# Reading a nanobody interface, mutation by mutation

The target is a bacterial endonuclease domain-containing protein, or possibly one domain of it: MTGAEKVLWRRLRGNQVGGLHFRRQQIIQGFIVDFYCDSAALAIEVDGDIHLSTQEYDRDRDRSIEGLGIRVLRFSNEQVQRDIEAVLISITTAAIDAPP

The starting binder is a 118-residue nanobody: EVQLQESGGGLVQAGGSLRLSCAASGSTISNYLMGWYRQAPGKQREVVAVISSRGGSNYVDSVKGRFTISRDNAKNTVYLQMNSLKPEDTAVYYCNVIAGRYAGDFEWGKGTLVTVSS

This is the structural model for those sequences.
Amino acid sequence: MTGAEKVLWRRLRGNQVGGLHFRRQQIIQGFIVDFYCDSAALAIEVDGDIHLSTQEYDRDRDRSIEGLGIRVLRFSNEQVQRDIEAVLISITTAAIDAPP
Amino acid sequence: EVQLQESGGGLVQAGGSLRLSCAASGSTISNYLMGWYRQAPGKQREVVAVISSRGGSNYVDSVKGRFTISRDNAKNTVYLQMNSLKPEDTAVYYCNVIAGRYAGDFEWGKGTLVTVSS
Repeated sequence: MTGAEKVLWRRLRGNQVGGLHFRRQQIIQGFIVDFYCDSAALAIEVDGDIHLSTQEYDRDRDRSIEGLGIRVLRFSNEQVQRDIEAVLISITTAAIDAPP
Repeated sequence: EVQLQESGGGLVQAGGSLRLSCAASGSTISNYLMGWYRQAPGKQREVVAVISSRGGSNYVDSVKGRFTISRDNAKNTVYLQMNSLKPEDTAVYYCNVIAGRYAGDFEWGKGTLVTVSS
């Protein structure tokens, strides 16, 4: 788990953000997502330098997850480390769009 | 890709108001989480407001109660109403997508300069 992932988890754990329950490293369709909230149908990815692998893999992975009605949010390491308030309001705002 | 054009900036005295617009072309933005960012001189670009595809909104604490983000999906446009402006709001303002599955596919516009004098 990267430094940025640790920073974000520290803020998400224990339902601290809007009462949303996040799990770490959730398996969805054989893919591991960094954080997942079932009630909001929301998957969170924190992209690091080691994710320089192909855009094609990421696109196919995200399409598979989104085919289940799950929205994928991507944040850079820098956004999480330097603008965590903005990351959190983005997450809570995305949760507003969750299907009933 | 999507091209974004910000407008509505200018020089205003403290306590004043401005309305910023962000027109998108090249693709429809109606299904995206959109936001306004600002970049003050010598600082990193930061999000100040976020709006969902269904119109829900949130703000960073420093602008809450003073700024209102809105969208008009028929015009492919996002707005920022800025009231009770302070000198610390001085920055170049940009719009962009927030944390979509392909967020890096959007190009940054040139931004619109807001200068708030005391």

Every structure and binding effect described here is computed, not observed. Numbering runs sequentially along each chain, not by an antibody scheme.

The site includes a target helix bearing I89, S90, T93, A94 and D97, a strand running through L73, R74 and F75, and nearby E66. Initially, the binder's CDR1 and CDR2 loops meet the helix, while CDR3 follows the strand. Each design is compared with the parent sequence, meaning the best so far.

## 1. R54G

In CDR2, R54 packs against target D97 and shares a backbone hydrogen bond with it. What happens with glycine?

Result: The design underperforms in silico. The bond survives, but the packing goes, as do contacts from binder V60 and D61 to target E85. The cost may therefore extend beyond the missing side chain.

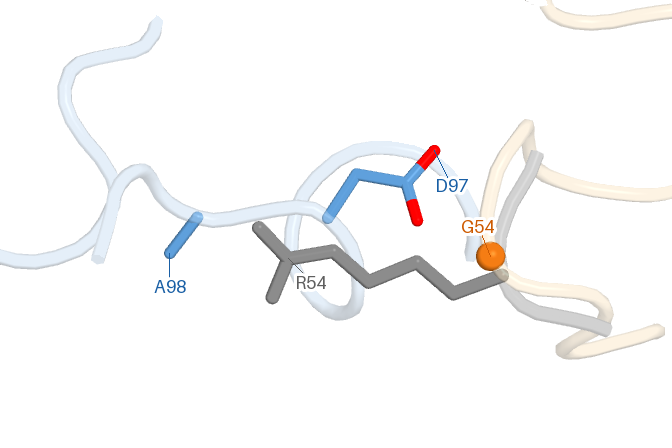
R54G beside target D97 and A98, with the old side chain gray, the new orange and target residues blue. The close-ups each come from a single predicted structure, whose polar contacts are dashed; some don't hold up in repeat predictions, and the text doesn't count them.

## 2. L33Y/I98L/D105F

L33 in CDR1 rests on target T93 and A94. In CDR3, I98 grazes target S90 and D105 has no steady partner. How do the three mutations fare together?

Result: Predicted affinity is higher, and this becomes the parent sequence. Y33 extends the packing to target L73 and S90, L98 packs on A86 and makes a backbone hydrogen bond to Q79, and F105 lies against Q79. The pose shifts, with binder G100 and A103 gaining strand contacts and Q44 losing its bond to target E78. Broader packing probably helps, but no single mutation can take the credit.

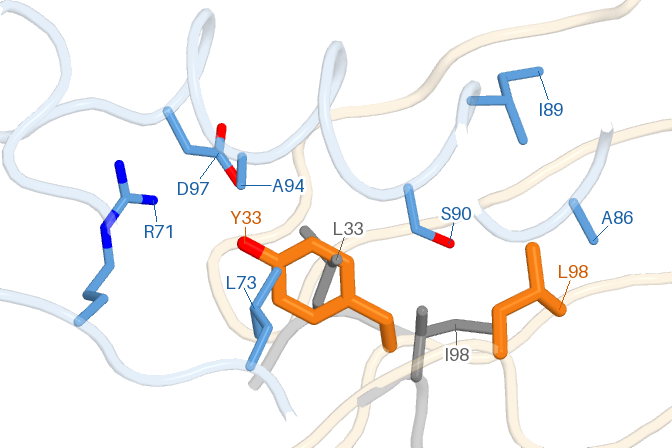
L33Y and I98L among target L73, A86, S90 and A94.

## 3. Y33E/S52E/R101K

Y33 covers target L73, S90, T93 and A94, S52 in CDR2 hydrogen-bonds to D97, and R101 in CDR3 forms a salt bridge with E66. What do two glutamates and a lysine do?

Result: The design underperforms badly in silico. E33 touches only S90, and K101 loses the salt bridge. E52 pairs with target R71 but sits near negatively charged D97. Any of these changes could contribute.

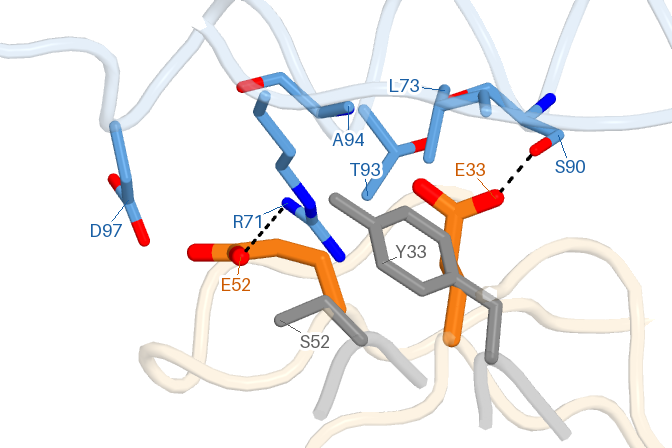
Y33E and S52E near target R71, S90, T93 and D97.

## 4. Y33K

Can lysine take the place of the Y33 ring on target L73, S90, T93 and A94?

Result: Predicted affinity is far lower, and no reliable pose emerges. A flexible, charged chain probably makes a poor cover for this uncharged patch.

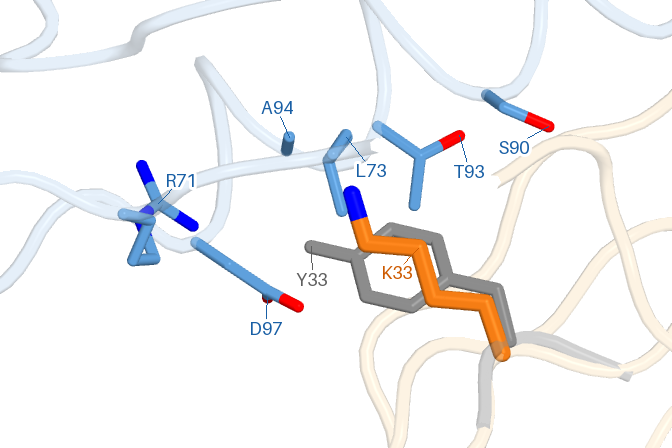
Y33K laid onto the parent's pose, near target L73, S90, T93 and A94.

## 5. L98F

L98 packs on target A86, with its backbone bonded to Q79. How does phenylalanine compare?

Result: It falls far below the parent sequence in silico, with no dependable placement. The rigid ring may be too bulky for the space against the helix.

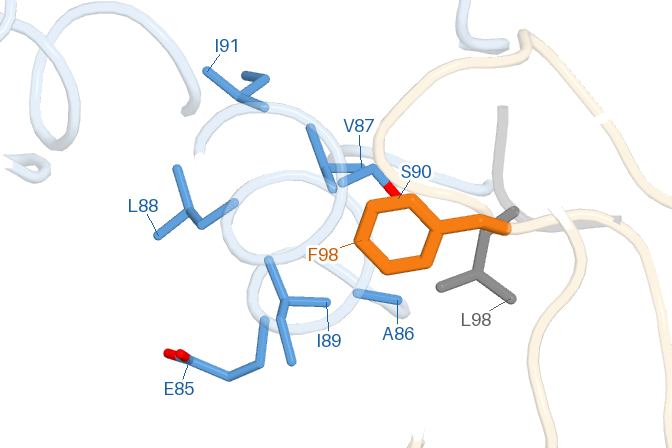
L98F laid onto the parent's pose, near target A86, I89 and S90.

## 6. V50E

V50 in CDR2 sits against target I89 and T93. What does glutamate do here?

Result: Predicted affinity drops sharply, and the binder's position becomes uncertain. Burying a charge against isoleucine is probably costly.

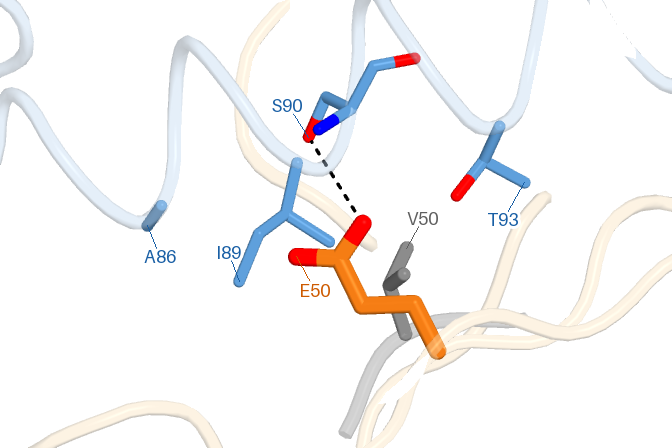
V50E beside target I89 and T93.

## 7. A99G/G104W/F105L

In CDR3, A99 packs on target L73 and F75, while G104's backbone and F105's side chain engage Q79. What follows from resizing all three?

Result: The design underperforms in silico. W104 reaches target Q55 but loses the bond to Q79, and G99 and L105 only brush the target. One new contact apparently cannot repay these losses.

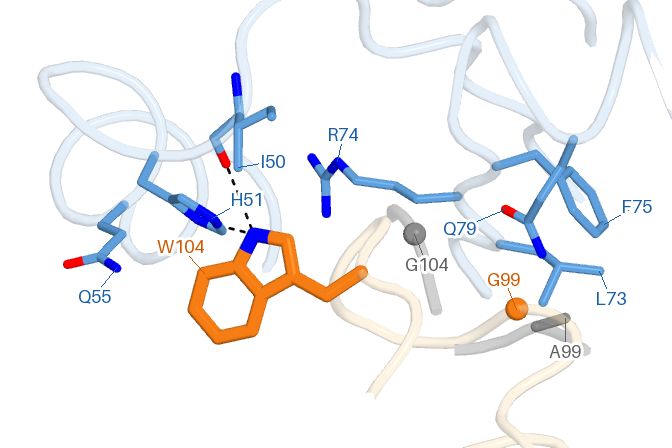
A99G and G104W near target Q55, L73, F75 and Q79.

## 8. Y102K

Y102 in CDR3 only skims target R74. Does lysine change anything?

Result: Predicted affinity is about the same, and the parent sequence stays. Binder Y37 gains a hydrogen bond to target D83, but K102 remains marginal, suggesting this side chain contributes little.

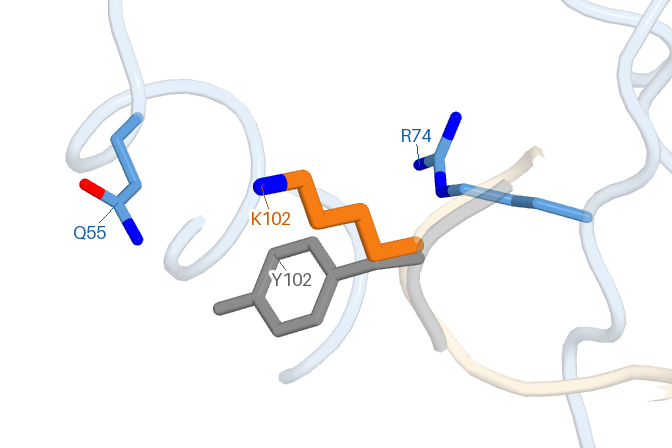
Y102K near target Q55 and R74.

## 9. Y59G/G100R/Y102L

Y59 in CDR2 grazes target I89. In CDR3, G100 hydrogen-bonds to target R74, backbone to backbone, and Y102 skims that residue. How does this combination do?

Result: It underperforms by a wide margin in silico. G59 still grazes I89, and L102 has no steady contact. R100 gains a salt bridge to E66 but loses the backbone bond, and binder A99, R101 and A103 each lose a strand contact. Disturbed strand pairing is a plausible cause, though the mutations are not tested separately.

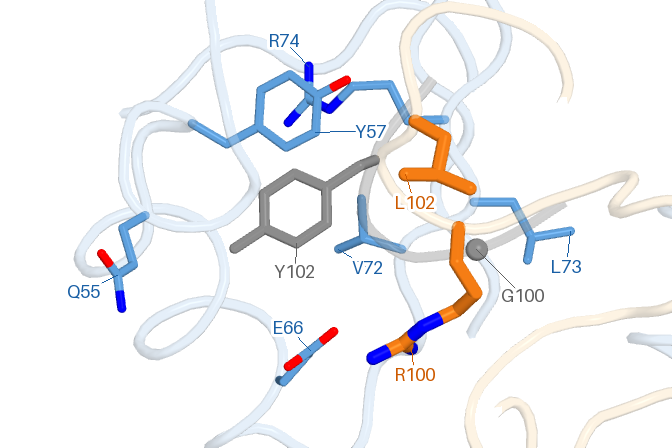
G100R and Y102L near target E66, L73 and R74.

## 10. S52L

S52 offers its hydroxyl to target D97. What happens with leucine?

Result: Predicted affinity is lower. L52 packs on T93 and D97 but cannot make the side-chain hydrogen bond, and binder A99 loses target L73. Packing seems a poor substitute for a donor beside this carboxylate.

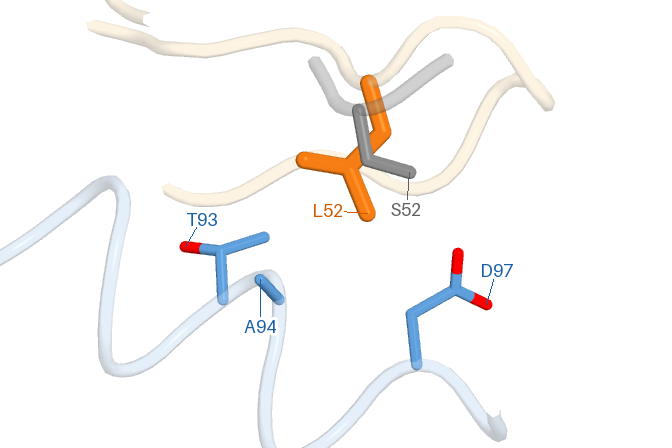
S52L beside target T93, A94 and D97.

## 11. Y33D

Y33 spans target L73, S90, T93 and A94. How does aspartate fare there?

Result: The design underperforms severely in silico and finds no convincing pose. Since lysine also does poorly, the problem is probably lost packing or buried charge of either sign.

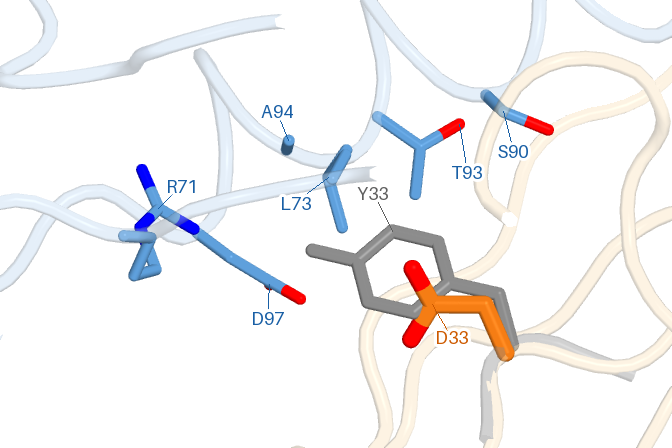
Y33D laid onto the parent's pose, near target L73, S90, T93 and A94.

## 12. R54Q

R54 now packs on target D97 and P99 and hydrogen-bonds to D97's backbone. What does glutamine change?

Result: The design matches the parent sequence in silico and is not kept. Q54 retains only the packing on D97, so arginine's charge and hydrogen bond appear dispensable.

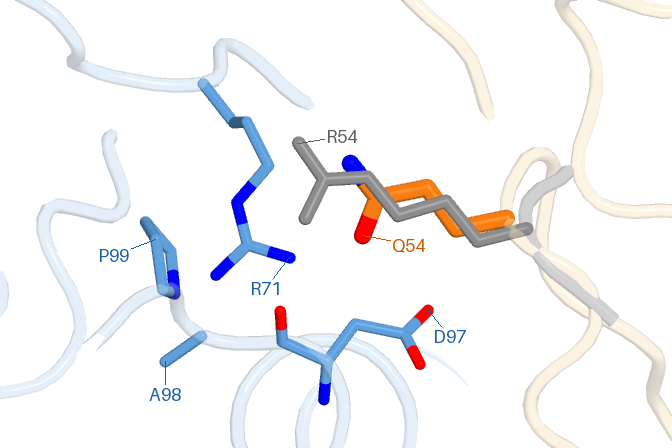
R54Q near target R71, D97 and P99.

## 13. S52T

S52 hydrogen-bonds to target D97. How does threonine compare?

Result: Predicted affinity is essentially unchanged, so serine stays. T52 preserves the bond and adds packing on T93. Set beside leucine, this suggests that the hydroxyl is what matters.

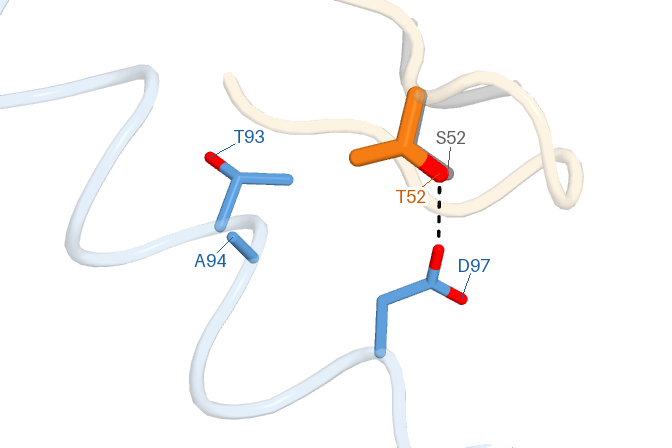
S52T beside target T93, A94 and D97.

## 14. G56S

G56 in CDR2 lies at the fringe of target T93 and D97. What does a serine do?

Result: The design outperforms in silico and becomes the parent sequence. S56 hydrogen-bonds to D97, and binder F105 picks up target E78. Another small donor probably helps satisfy D97's carboxylate.

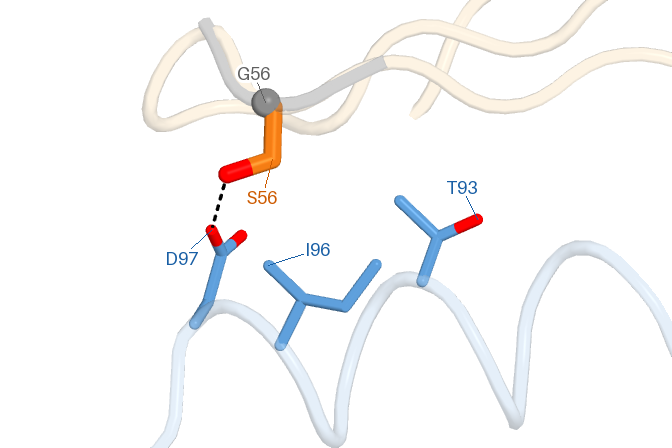
G56S near target T93, I96 and D97.

## 15. F105I

F105 packs against target E78 and Q79. What about isoleucine?

Result: Predicted affinity is higher, making this the new parent sequence. I105 keeps only the Q79 contact, so the contacts do not explain the gain.

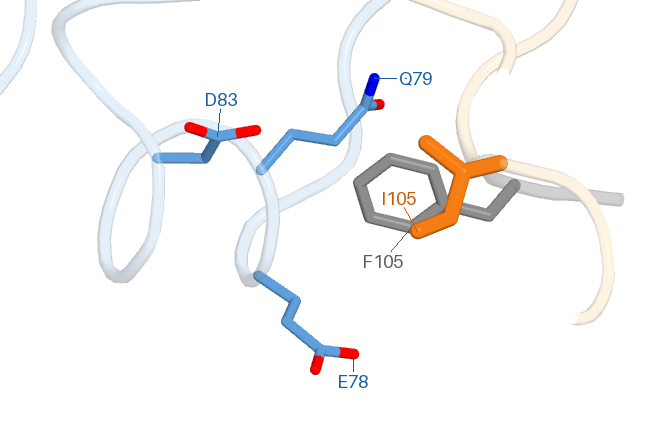
F105I near target E78, Q79 and D83.

## 16. N58H

N58 in CDR2 packs on target I89 and hydrogen-bonds to T92. How does histidine serve?

Result: It underperforms in silico. H58 still touches I89 but loses the bond, and binder V47 loses I89. The ring may fit less well than the amide, although S52T also loses the T92 bond without apparent cost.

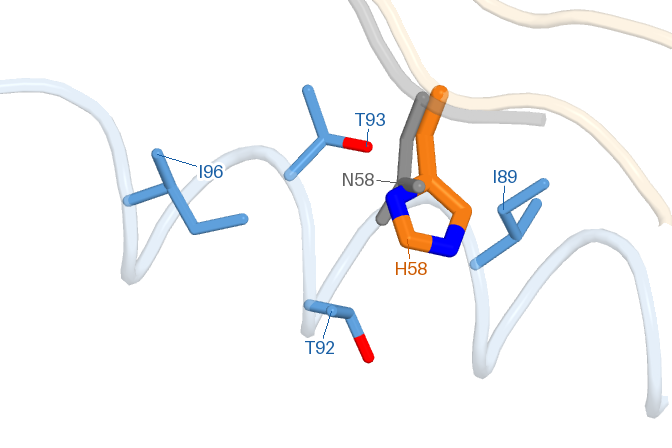
N58H near target I89, T92 and T93.

## 17. R54G

R54 packs on target D97, bonds to its backbone and lies near positively charged R71. What does glycine do in this parent sequence?

Result: Predicted affinity holds about level, and arginine stays. G54 scarcely reaches D97. Unlike in design 1, binder S56 now helps hold D97, which may explain the tolerance, though the pose and other residues have changed too.

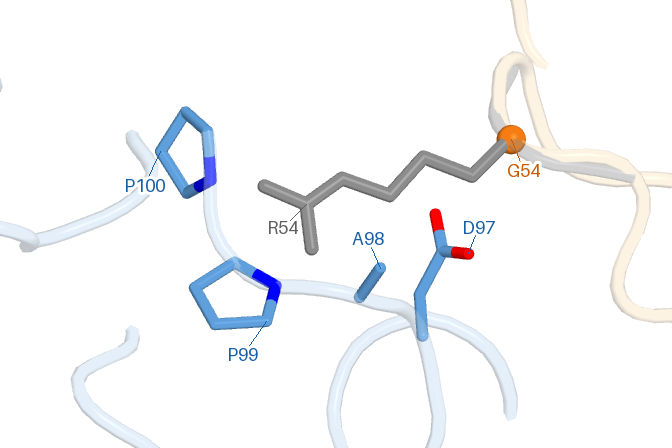
R54G near target D97, A98 and P99.

## 18. Y102K

Y102 still only grazes target R74. How does lysine fare in this background?

Result: The two are comparable in silico, and tyrosine stays. K102 is equally peripheral, consistent with design 8.

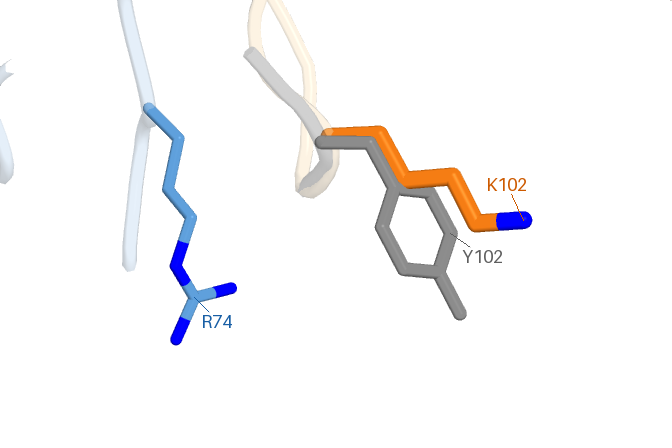
Y102K beside target R74.

## What this target wants

The best overall is design 15, carrying L33Y/G56S/I98L/D105I: EVQLQESGGGLVQAGGSLRLSCAASGSTISNYYMGWYRQAPGKQREVVAVISSRGSSNYVDSVKGRFTISRDNAKNTVYLQMNSLKPEDTAVYYCNVLAGRYAGIFEWGKGTLVTVSS

Its predicted affinity is far higher than the starting binder's, and its interface is modelled with confidence.

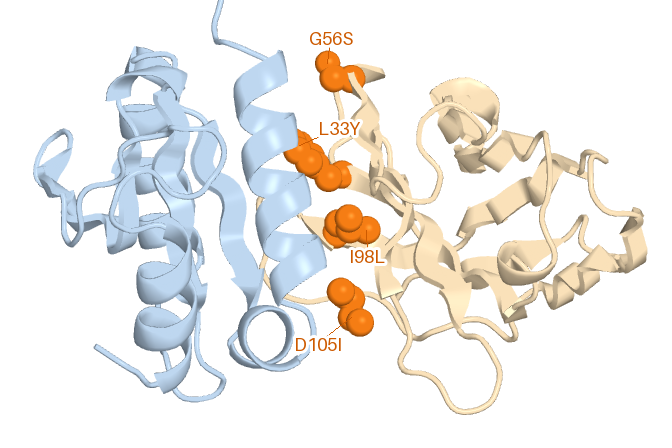
The final complex, target pale blue and binder pale orange, with side chains that differ from the start as orange spheres.

Along the target helix, the predictions favor well-fitted, uncharged side chains: binder Y33 over S90, T93, A94 and neighboring L73, V50 against I89 and T93, and L98 against A86. Framework residues Y37 and V47 extend this surface. Target D97 is best served by small hydroxyl donors, serine or threonine at binder position 52 and serine at 56, while asparagine at 58 suits I89 and T92.

Along the strand, the favored design keeps binder A99 and A103 packed closely, G100 paired with target R74's backbone, and R101 salt-bridged to D62 and E66, though none is tested alone. Target Q79 meets G104's backbone and position 105, where isoleucine is preferred to phenylalanine.

Binder position 102 tolerates lysine, and 54 is forgiving in later backgrounds. The predictions argue against charge at 33 or 50, phenylalanine at 98, leucine at 52, histidine at 58, and combinations that loosen CDR3 from the strand.